Q: A lysine on a helix, with a glutamate right beside it, is the landmark of this site. The target is ATPase P from Paenibacillus, possibly just one domain of it, and the binder is an antibody Fv with a heavy and a light chain, each numbered straight along its sequence.
Target, ATPase P: MENKEVKIAIDGMGCKSCVAKIEKAVASVQGAEGTVDFGEKTALITAQDNSSSDEALDAIRKLGYGVSVLA
Starting binder, heavy and light chains: VH: EVQLVESGGGVVQPGGSLRLSCVASGFSIRGKFFNWVRQAPGKGLEWVAFVSSLSGYRYYAESVRGRFTISRDDSKNTVFLQMDSLRPEDTAIYYCAKEYVAIIDGELVDALDHWGQGTLVTVSS VL: QSALTQPASVSGSPGQSITISCTGTSSNIGRYDDISWYRQHPGEAPKAIIFDVSRRPSGISNRFSGSKFGNTASLTISGLQAEDEADYYCAAYEGSVSVLFGGGTKVTVL

Backbone model:
């Protein structure tokens, strides 16, 4: 199995409590996990496959945050 | 079987310290979110502290800020609550609780879906 | 003090329906559907019985239902039974990290 790593920029992260909300959104996706950096306004998503990765990004977008892939 | 077991409670004098442990079994705590919730004798539930998963962010009720520290060690499958500068009003049963987290209809849904049986902390002079 | 207001007690006879109210503000219950209910039998830990306003965890009887209108969430117990005698707490999340609990309602089955 091949894990996918995606670094994203997150627009709309205005407070530290947003970190928990975003981290929870990623964790709600089976096969995905992530770390959120409030200072950089970024997250690093690790997922089992492209489907789980896409689903994690979509979970963040559904909460109203902007998501741009950096790497 | 999913279980959370708290330990480390006891009787201490005001100004003392205690360290509570919450050992999880039947699942890995990695990727999960945890709270401590306390209940004074004959009283209601009071949220105490929250720890996120991989990012390690921690939040506290104002009543305990600066005195209590929540932490976790995922390799030991354990969540902790360090309690310093204890006061009589901290007397309570302390519960460890796991969050259920989901995205439903574009909203984050949270609930405390699994609770331990609690550990009693008594602060008396 | 609790930020969510519940009645101190509610009673009913076996087979009846009772409703427990939980009133917050436009900043919590009035704004978000992240509302849950917990039952606590004497000497036991709380157990989740309703989340997301009206959803039941697996194993929770369909006699328990939840709703909300404005700033007030409600838990309804239909077909009241002796084992429903317990304390009931509503909760709302604030900022996805802190939990606001109601003061609790003691349910008595007459």
């Amino acid at each position: 199995m091949e894990n996918k790593e995606v670094k994203i920029a997150i627009d709309g992260m205005g407070c530290k409590s947003c970190v928990a909300k975003i981290e929870k959104a990623v964790a709600s996706v089976q096969g995905a996990e992530g770390t959120v950096d409030f200072g950089e306004k970024t997250a690093l998503i690790t997922a089992q496959d492209n489907s789980s990765s896409d689903e994690a990004l979509d979970a963040i977008r559904k909460l109203g945050y902007g998501v741009s892939v950096l790497a | 079987e999913v279980q959370l077991v708290e330990s480390g409670g006891g009787v201490v004098q005001p100004g003392g310290s205690l360290r509570l442990s919450c050992v999880a079994s039947g699942f890995s705590i990695r990727g999960k979110f945890f709270n401590w919730v306390r209940q004074a004798p004959g009283k209601g539930l009071e949220w105490v502290a929250f720890v996120s998963s991989l990012s390690g962010y921690r939040y506290y009720a104002e009543s305990v800020r600066g005195r209590f520290t929540i932490s976790r060690d995922d390799s030991k499958n354990t969540v902790f609550l360090q309690m310093d500068s204890l006061r009589p009003e901290d007397t309570a049963i302390y519960y460890c609780a796991k969050e259920y987290v989901a995205i439903i209809d574009g909203e984050l849904v949270d609930a405390l879906d699994h609770w331990g049986q609690g550990t009693l902390v008594t602060v008396s002079s | 003090q609790s930020a969510l207001t519940q009645p101190a007690s509610v009673s009913g006879s076996p087979g009846q329906s009772i409703t427990i109210s939980c009133t917050g503000t436009s900043s919590n219950i009035g704004r978000y559907d992240d509302i849950s209910w917990y039952r606590q039998h004497p000497g036991e830990a709380p157990k989740a019985i309703i989340f997301d306003v009206s959803r039941r965890p697996s194993g929770i009887s369909n006699r328990f239902s939840g709703s909300k209108f404005g700033n007030t969430a409600s838990l309804t117990i239909s077909g009241l039974q002796a084992e429903d005698e317990a304390d009931y707490y509503c909760a709302a999340y604030e900022g996805s990290v802190s939990v606001l609990f109601g003061g609790g309602t003691k349910v008595t089955v007459l």
How does the binder meet that lysine and its surroundings?

A: The lysine is target Lys24. Heavy Glu99 and Asp110 form salt bridges with it, heavy Phe33, Phe50, Val101 and Leu108 pack against it, and the backbone of light Ser96 hydrogen-bonds to it. Its neighbor, target Glu23, takes part in hydrogen bonds with heavy Ser52, Ser53, Leu54 and Ser55. Heavy Arg30 pairs with target Glu33, and heavy Ile103 covers target Ala25 and Leu63. The structures and the binding outcomes discussed here are both computed by a structure prediction model; no assay has measured them.

Q: Take heavy F33E/Y59F/V101T. Phe33 packs on target Glu23, Lys24 and Ala27, Tyr59 hydrogen-bonds to the backbone of target Lys16, and Val101 packs on target Lys24. If this variant were made, would it lose grip on the target?

A: Yes, its predicted grip loosens greatly, so the starting binder remains the reference. The model finds no placement it can trust, which leaves the new contacts unreadable. One inference is that a charged side chain at heavy 33 is a poor substitute for a packed aromatic ring, but the design doesn't separate the replacements.

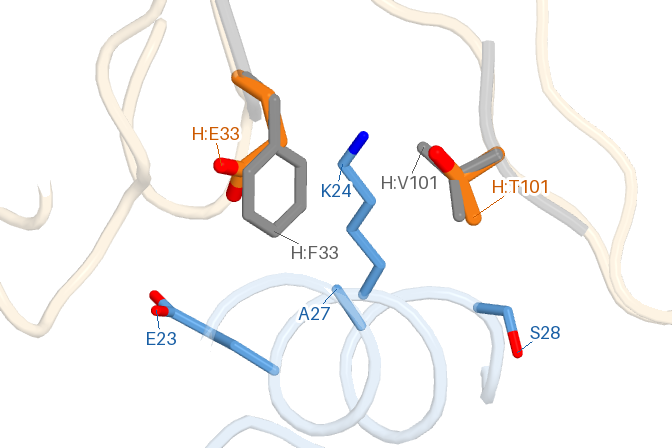
Heavy F33E and V101T near target Glu23, Lys24, Ala27 and Ser28, with the old side chains in gray, the new ones in orange and the target's residues in blue. The close-ups each come from a single predicted structure, whose polar contacts are dashed; the text goes by what most predictions agree on, which may be fewer bonds.

Q: Next is heavy G106D with light Y93F/V97L. Heavy Gly106 only comes near target Lys62 and Leu63, light Val97 only comes near target Ala20, and light Tyr93 has no steady contact. Does this variant outperform the reference at binding?

A: Yes, it is predicted to outperform it by a plain margin, and these replacements carry forward into the new reference. Heavy Asp106 now packs on target Lys62 and light Leu97 on target Ser17, while light Phe93 still touches nothing steadily. Heavy Leu54 adds target Gly34 and heavy Ile103 adds target Ala59, though heavy Tyr59 loses its bond to Lys16. A negative charge beside Lys62 plausibly helps, but no single replacement can take the credit.

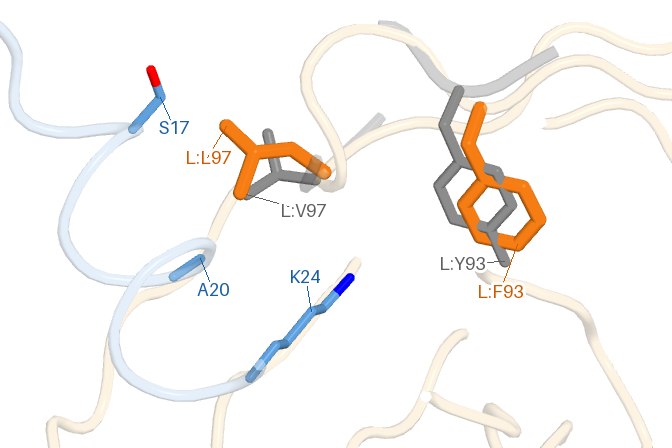
Light V97L and Y93F near target Ser17, Ala20 and Lys24.

Q: Now heavy S52R/Y57G/L108S. Ser52 hydrogen-bonds to target Glu23, Tyr57 packs on target Lys16, and Leu108 packs on target Lys21 and Lys24. Is this variant predicted to be the better binder?

A: No, it is predicted to be far worse, and the reference stays. Again there is no reliable placement, so no new contacts can be described. Glycine and serine offer much less bulk for packing than tyrosine and leucine, which may contribute; the share of each replacement is unknown.

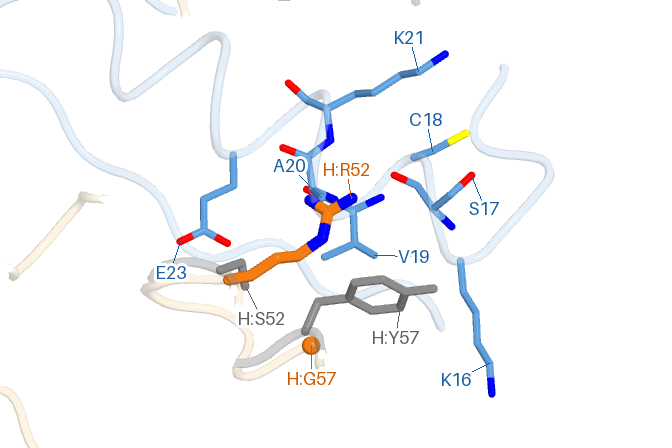
Heavy S52R and Y57G near target Lys16, Ser17, Cys18, Val19, Ala20, Lys21 and Glu23.

Q: I'm wondering about heavy F50L/V101F/A102T. Phe50 packs on target Ala20 and Lys24, Val101 packs on target Lys24, and Ala102 only comes near target Ser28. Does the change make this a weaker binder?

A: Yes, a much weaker one by prediction, and the reference is unchanged. Leu50 has no steady contact. Phe101 spreads over target Lys24, Ala27 and Ser28, and Thr102 still only approaches Ser28. Elsewhere, heavy Phe33 leaves Ala27, and the backbones of heavy Ser53 and Leu54 lose their hydrogen bonds to Glu23. Leucine is smaller than phenylalanine and lacks its ring, so it may not fill the same space; the wider packing of Phe101 doesn't make up for the losses.

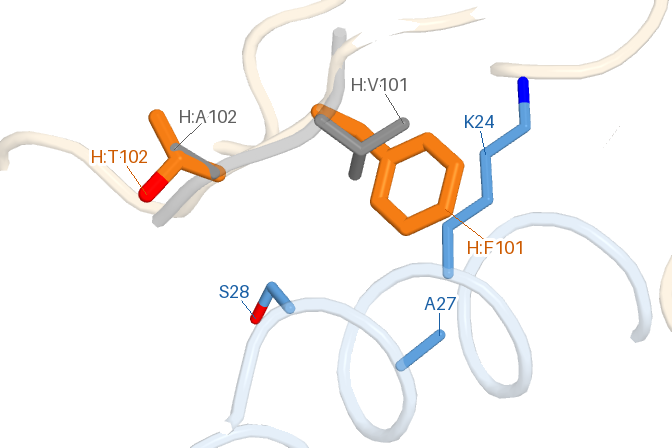
Heavy V101F and A102T near target Lys24, Ala27 and Ser28.

Q: Consider heavy S52G/L54Y/Y57P. Ser52 hydrogen-bonds to target Glu23. Leu54 does so through its backbone and also packs on target Glu33 and Gly34. Tyr57 packs on target Lys16. If made, would this variant lose grip?

A: Yes, its grip is predicted to loosen, plainly though not drastically, and the reference holds. Gly52 merely approaches Glu23, Tyr54 has no steady contact, and Pro57 packs on target Val19 and Ala20. Heavy Ser53 gains a side-chain hydrogen bond to Glu23, Arg30 packs on Glu33 and Val101 reaches Ala27. Heavy Ser55, however, loses its hydrogen bonds to Glu23 and to the backbone of target Val36. Glycine has no side chain to bond with Glu23, a likely part of the cost.

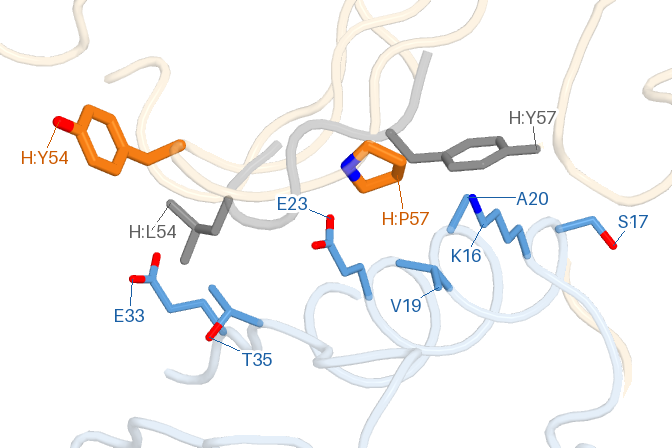
Heavy Y57P and L54Y near target Lys16, Ser17, Val19, Ala20, Glu23, Glu33 and Thr35.

Q: Then heavy S52N/S55R/Y57F. Ser52 hydrogen-bonds to target Glu23. Ser55 bonds to Glu23 through both backbone and side chain, and its side chain also bonds to the backbone of target Val36. Tyr57 packs on target Lys16. Does this variant outperform the reference?

A: No, it is predicted to underperform by a wide margin, so the reference stands. Asn52 and Phe57 only come near Glu23, and Arg55 makes no steady contact. Heavy Arg30 loses its salt bridge with target Glu33, Phe33 its packing on Glu23, and Ser53 its backbone hydrogen bond there. Arginine's positive charge ought to suit Glu23, so its size is the likelier problem at heavy 55, though the other replacements may share the blame.

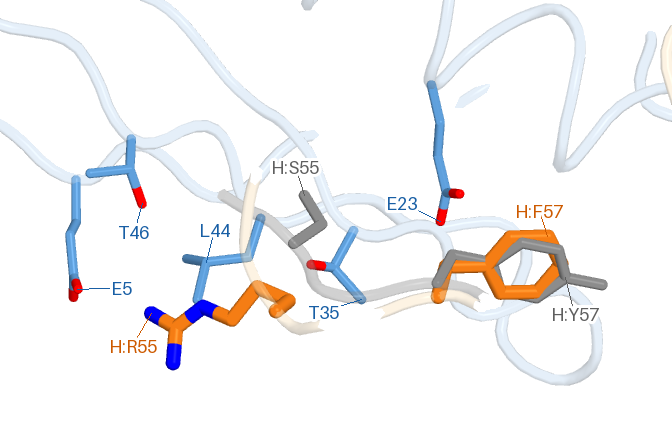
Heavy S55R and Y57F near target Glu5, Glu23, Thr35, Leu44 and Thr46.

Q: What about heavy L108S with light G95N? Heavy Leu108 packs on target Lys21 and Lys24, while light Gly95 only comes near Lys21. Is this predicted to be the better binder?

A: No, it is predicted to be far worse, and the reference is kept. Heavy Ser108 has no steady contact, and light Asn95 sits near Lys21 much as glycine did. Heavy Tyr57 gains packing on target Ala20 and Ile103 on Ser28, but the backbones of heavy Ser53 and Leu54 let go of Glu23, and Ser55 lets go of the Val36 backbone. Serine is too short and polar to replace leucine's packing against the lysines, which is the likely weakness.

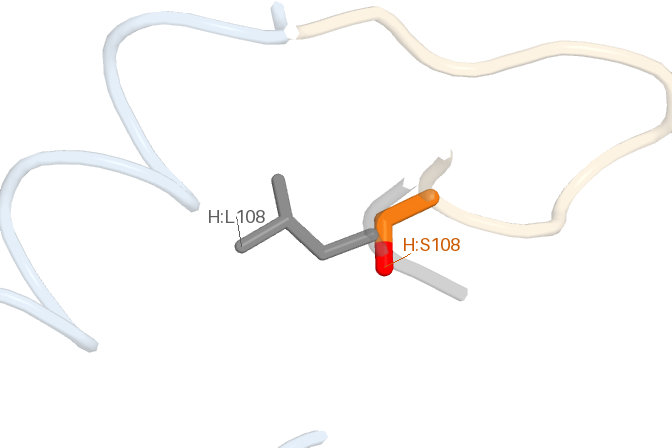
Heavy L108S, with no target residue close enough to be drawn.

Q: I'm curious whether heavy S55E/E99D makes a weaker binder. Ser55 hydrogen-bonds to target Glu23 and the Val36 backbone, and Glu99 forms a salt bridge with target Lys24.

A: Yes, a much weaker one is expected, and the reference doesn't change. Asp99 keeps the salt bridge, but Glu55 has no steady contact. Heavy Val101 gains packing on target Ser28, while Ser53 and Leu54 lose their backbone bonds to Glu23 and Leu54 leaves Gly34. A larger, negative side chain facing the negative Glu23 is a plausible cause, although E99D came along with it.

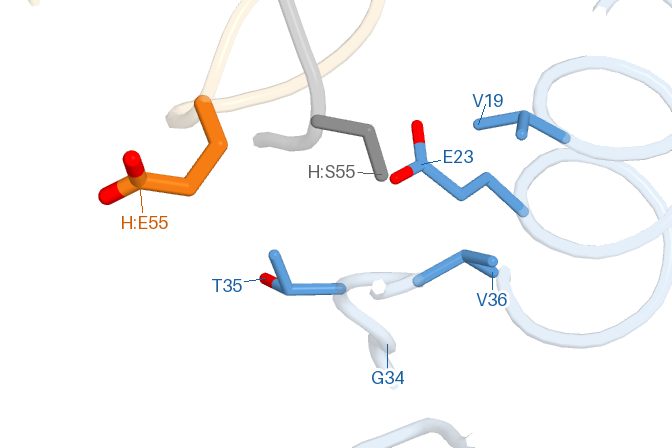
Heavy S55E near target Val19, Glu23, Gly34, Thr35 and Val36.

Q: Next, heavy R30G/G31I/I103L. Arg30 forms a salt bridge with target Glu33, Gly31 only comes near target Ala27, and Ile103 packs on target Ala25, Ala59 and Leu63. Would this variant lose grip?

A: Yes, a large loss of grip is predicted, and the reference remains. Gly30 has no steady contact, Ile31 packs on Glu33, and Leu103 packs on target Ala59 and Lys62 instead of Ala25 and Leu63. Heavy Leu54 also leaves Gly34. Losing the positive charge opposite Glu33 probably hurts, and Ile31's packing doesn't offset the overall loss.

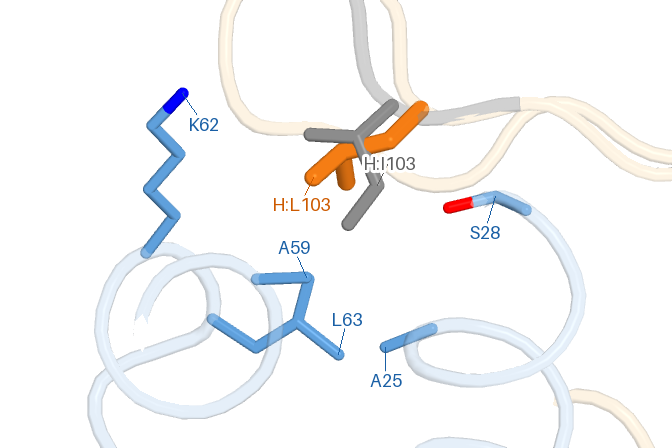
Heavy I103L near target Ala25, Ser28, Ala59, Lys62 and Leu63.

Q: And heavy R30K/F33W/E99Y? Arg30 forms a salt bridge with target Glu33, Phe33 packs on target Glu23, Lys24 and Ala27, and Glu99 forms a salt bridge with Lys24. Does it outperform the reference?

A: No, it is predicted to underperform plainly, and the reference stays. Trp33 keeps the old packing and adds a hydrogen bond to Glu33, but Lys30 has no steady contact and Tyr99 packs on Lys24 without a salt bridge. The whole binder shifts: heavy Ser52, Ser53 and Leu54 now bond to Glu33, Ser52 and Ser53 give up Glu23, and Phe50 leaves Lys24. The missing negative charge at heavy 99 is one likely cost among the combined replacements.

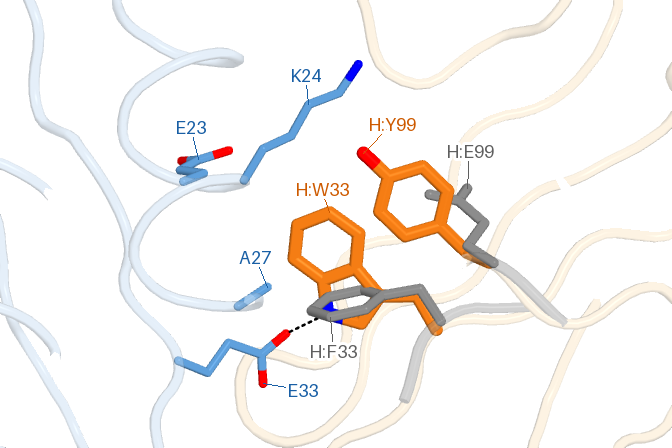
Heavy F33W and E99Y near target Glu23, Lys24, Ala27 and Glu33.

Q: Take heavy E99W/L108W with light S96G. Heavy Glu99 forms a salt bridge with target Lys24, heavy Leu108 packs on target Lys21 and Lys24, and light Ser96 packs on Lys21 and bonds to Lys24 through its backbone. Is this the better binder by prediction?

A: No, it is predicted to be far worse, and the reference is retained. The model can't settle on a placement, so the fate of each contact is unclear. Tryptophan can't supply the negative charge that Glu99 offers Lys24, a reasonable partial explanation.

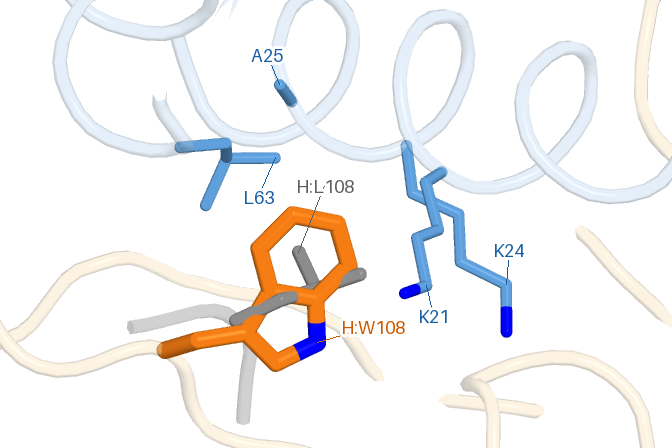
Heavy L108W near target Lys21, Lys24, Ala25 and Leu63.

Q: I'd like to know whether heavy S55K with light G95A weakens the binder. Heavy Ser55 hydrogen-bonds to target Glu23 and the Val36 backbone, and light Gly95 only comes near target Lys21.

A: Yes, it is predicted to weaken it greatly, so the reference carries on. Heavy Lys55 only approaches target Thr35, and light Ala95 only approaches Ser17. Heavy Arg30 gains packing on Glu33, but Ser53 and Leu54 lose their backbone bonds to Glu23, and Ile103 leaves Ala59. Lysine is much longer than serine and may not fit here, even with a charge opposite to that of Glu23.

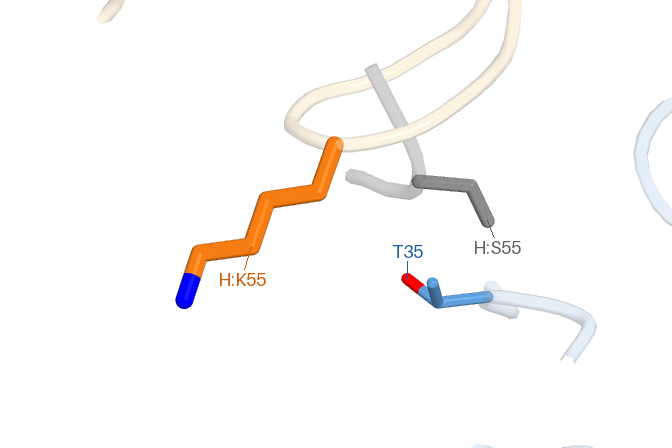
Heavy S55K near target Thr35.

Q: Now heavy Y100F/E107R with light L97V, which restores the starting valine. Heavy Tyr100 has no steady contact, heavy Glu107 only comes near target Leu63, and light Leu97 packs on target Ser17. Would this variant lose grip?

A: No, its grip is predicted to tighten by a plain margin, and the replacements join the reference. Heavy Phe100 still has no steady contact, heavy Arg107 still only nears Leu63, and light Val97 still packs on Ser17. Heavy Tyr59 regains its hydrogen bond to the Lys16 backbone, while Ile103 leaves Ala59. These small changes don't clearly explain the gain.

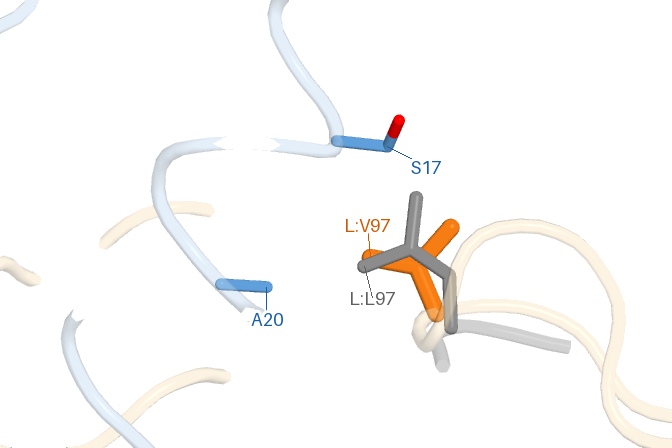
Light L97V near target Ser17 and Ala20.

Q: Then heavy D110E with light S98P. Heavy Asp110 forms a salt bridge with target Lys24, and light Ser98 has no steady contact. Does this variant outperform the reference?

A: Yes, it is predicted to outperform it plainly, and both replacements carry forward. Heavy Glu110 keeps the salt bridge and also packs on Lys24; light Pro98 has no steady contact. Heavy Tyr57 packs on target Lys16 and Ala20, and the light Ser96 side chain gains a hydrogen bond to Lys24, while heavy Tyr59 loses its bond to Lys16. Glutamate keeps the negative charge on a longer side chain, which may suit Lys24, but S98P isn't tested apart from it.

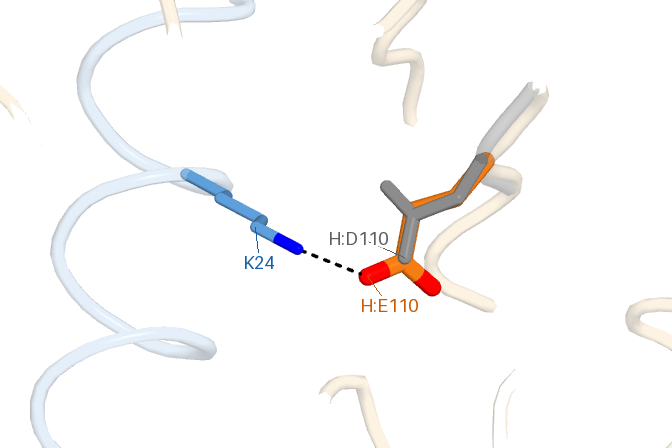
Heavy D110E near target Lys24.

Q: Consider heavy F33K/F50V/S53K. Phe33 packs on target Glu23, Lys24 and Ala27, Phe50 packs on target Ala20 and Lys24, and Ser53 bonds to Glu23 through its backbone. Is this predicted to be the better binder?

A: No, it is predicted to be far worse, and the reference is unchanged. No dependable placement emerges, so the new contacts stay unknown. Giving up aromatic packing at heavy 33 and 50 is a likely contributor, with S53K's part unresolved.

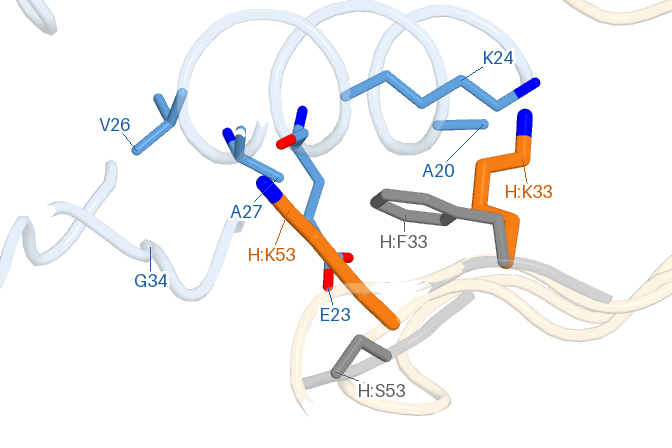
Heavy S53K and F33K near target Ala20, Glu23, Lys24, Val26, Ala27 and Gly34.

Q: I'm wondering if heavy G31L/S52R/E110F makes a weaker binder. Gly31 only comes near target Ala27, Ser52 hydrogen-bonds to target Glu23, and Glu110 packs on and forms a salt bridge with target Lys24.

A: Yes, a much weaker one is predicted, and the reference stays. Leu31 packs on target Glu33, Arg52 on Glu23, and Phe110 on Lys21 and Lys24. The binder shifts, with heavy Tyr57 bonding to the backbone of target Phe38 and Tyr59 bonding to the backbone of Lys16 and packing on it. The backbones of heavy Ser53, Leu54 and Ser55 all lose Glu23. Phe110 packs but can't form a salt bridge, which may be part of the cost.

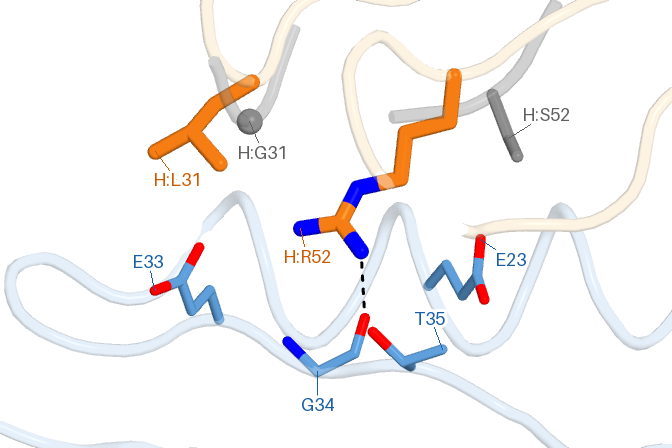
Heavy S52R and G31L near target Glu23, Glu33, Gly34 and Thr35.

Q: What of heavy S55A/V101T? Ser55 hydrogen-bonds to target Glu23 and the Val36 backbone, and Val101 packs on target Lys24. Would this variant lose grip?

A: Yes, a large loss of grip is predicted, and the reference holds. Thr101 still packs on Lys24, but Ala55 has no steady contact. Heavy Ser53 and Leu54 lose their backbone bonds to Glu23, and Tyr57 leaves Lys16. Alanine is small like serine but lacks its hydroxyl, so the missing side-chain hydrogen bonds are a likely cause.

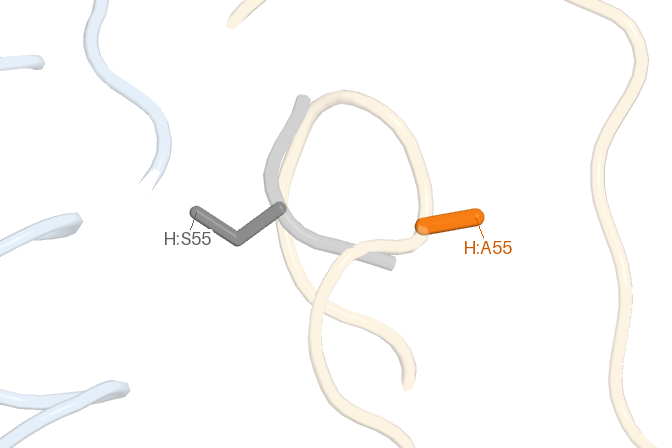
Heavy S55A, with no target residue close enough to be drawn.

Q: Which design ends up on top?

A: The reference formed with heavy D110E and light S98P is the overall best, predicted to bind far better than the start. It differs from the start by heavy Y100F/G106D/E107R/D110E and light Y93F/S98P; light 97 is valine again.
Final binder, heavy and light chains: VH: EVQLVESGGGVVQPGGSLRLSCVASGFSIRGKFFNWVRQAPGKGLEWVAFVSSLSGYRYYAESVRGRFTISRDDSKNTVFLQMDSLRPEDTAIYYCAKEFVAIIDDRLVEALDHWGQGTLVTVSS VL: QSALTQPASVSGSPGQSITISCTGTSSNIGRYDDISWYRQHPGEAPKAIIFDVSRRPSGISNRFSGSKFGNTASLTISGLQAEDEADYYCAAFEGSVPVLFGGGTKVTVL

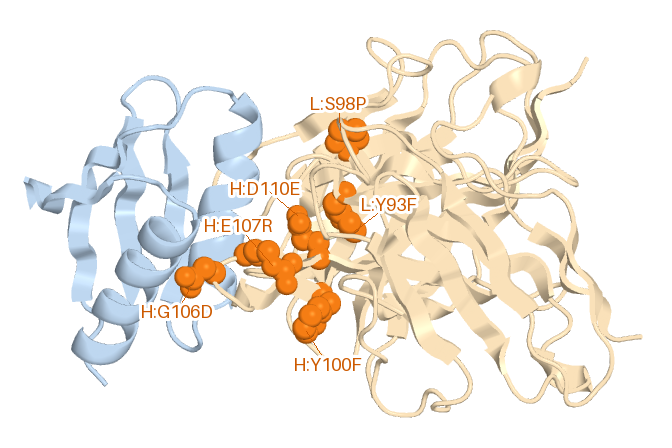
The whole final complex, with the target in pale blue, the binder in pale orange and the side chains that differ from the start as orange spheres.

Q: What, then, does this target want from a binder?

A: The predictions favor a compact, polar loop around target Glu23. Heavy Ser55 matters most clearly: arginine, glutamate, lysine and alanine all fare far worse there, each alongside other replacements, so a small side chain with a hydroxyl looks best. Heavy Ser52 also seems worth keeping, since glycine, asparagine and arginine appear only in losing designs.

Around target Lys24, they favor negative charge at heavy 99 and 110, with glutamate at 110 in the best design, and packing from aromatic rings at heavy 33 and 50 and from leucine at heavy 108. Tryptophan at heavy 33 keeps its packing, so its own effect is unsettled. Arginine at heavy 30 suits target Glu33, and isoleucine at heavy 103 suits the patch at target Ala25 and Leu63, though both were tested only in combinations. Aspartate at heavy 106 may add a useful negative charge near target Lys62.

The predictions advise against bulky or charged side chains at heavy 55, charge at heavy 33, and uncharged side chains at heavy 99 or 110. Extra packing alone is no safe guide: several losing designs gain it while loosening the hydrogen bonds around Glu23.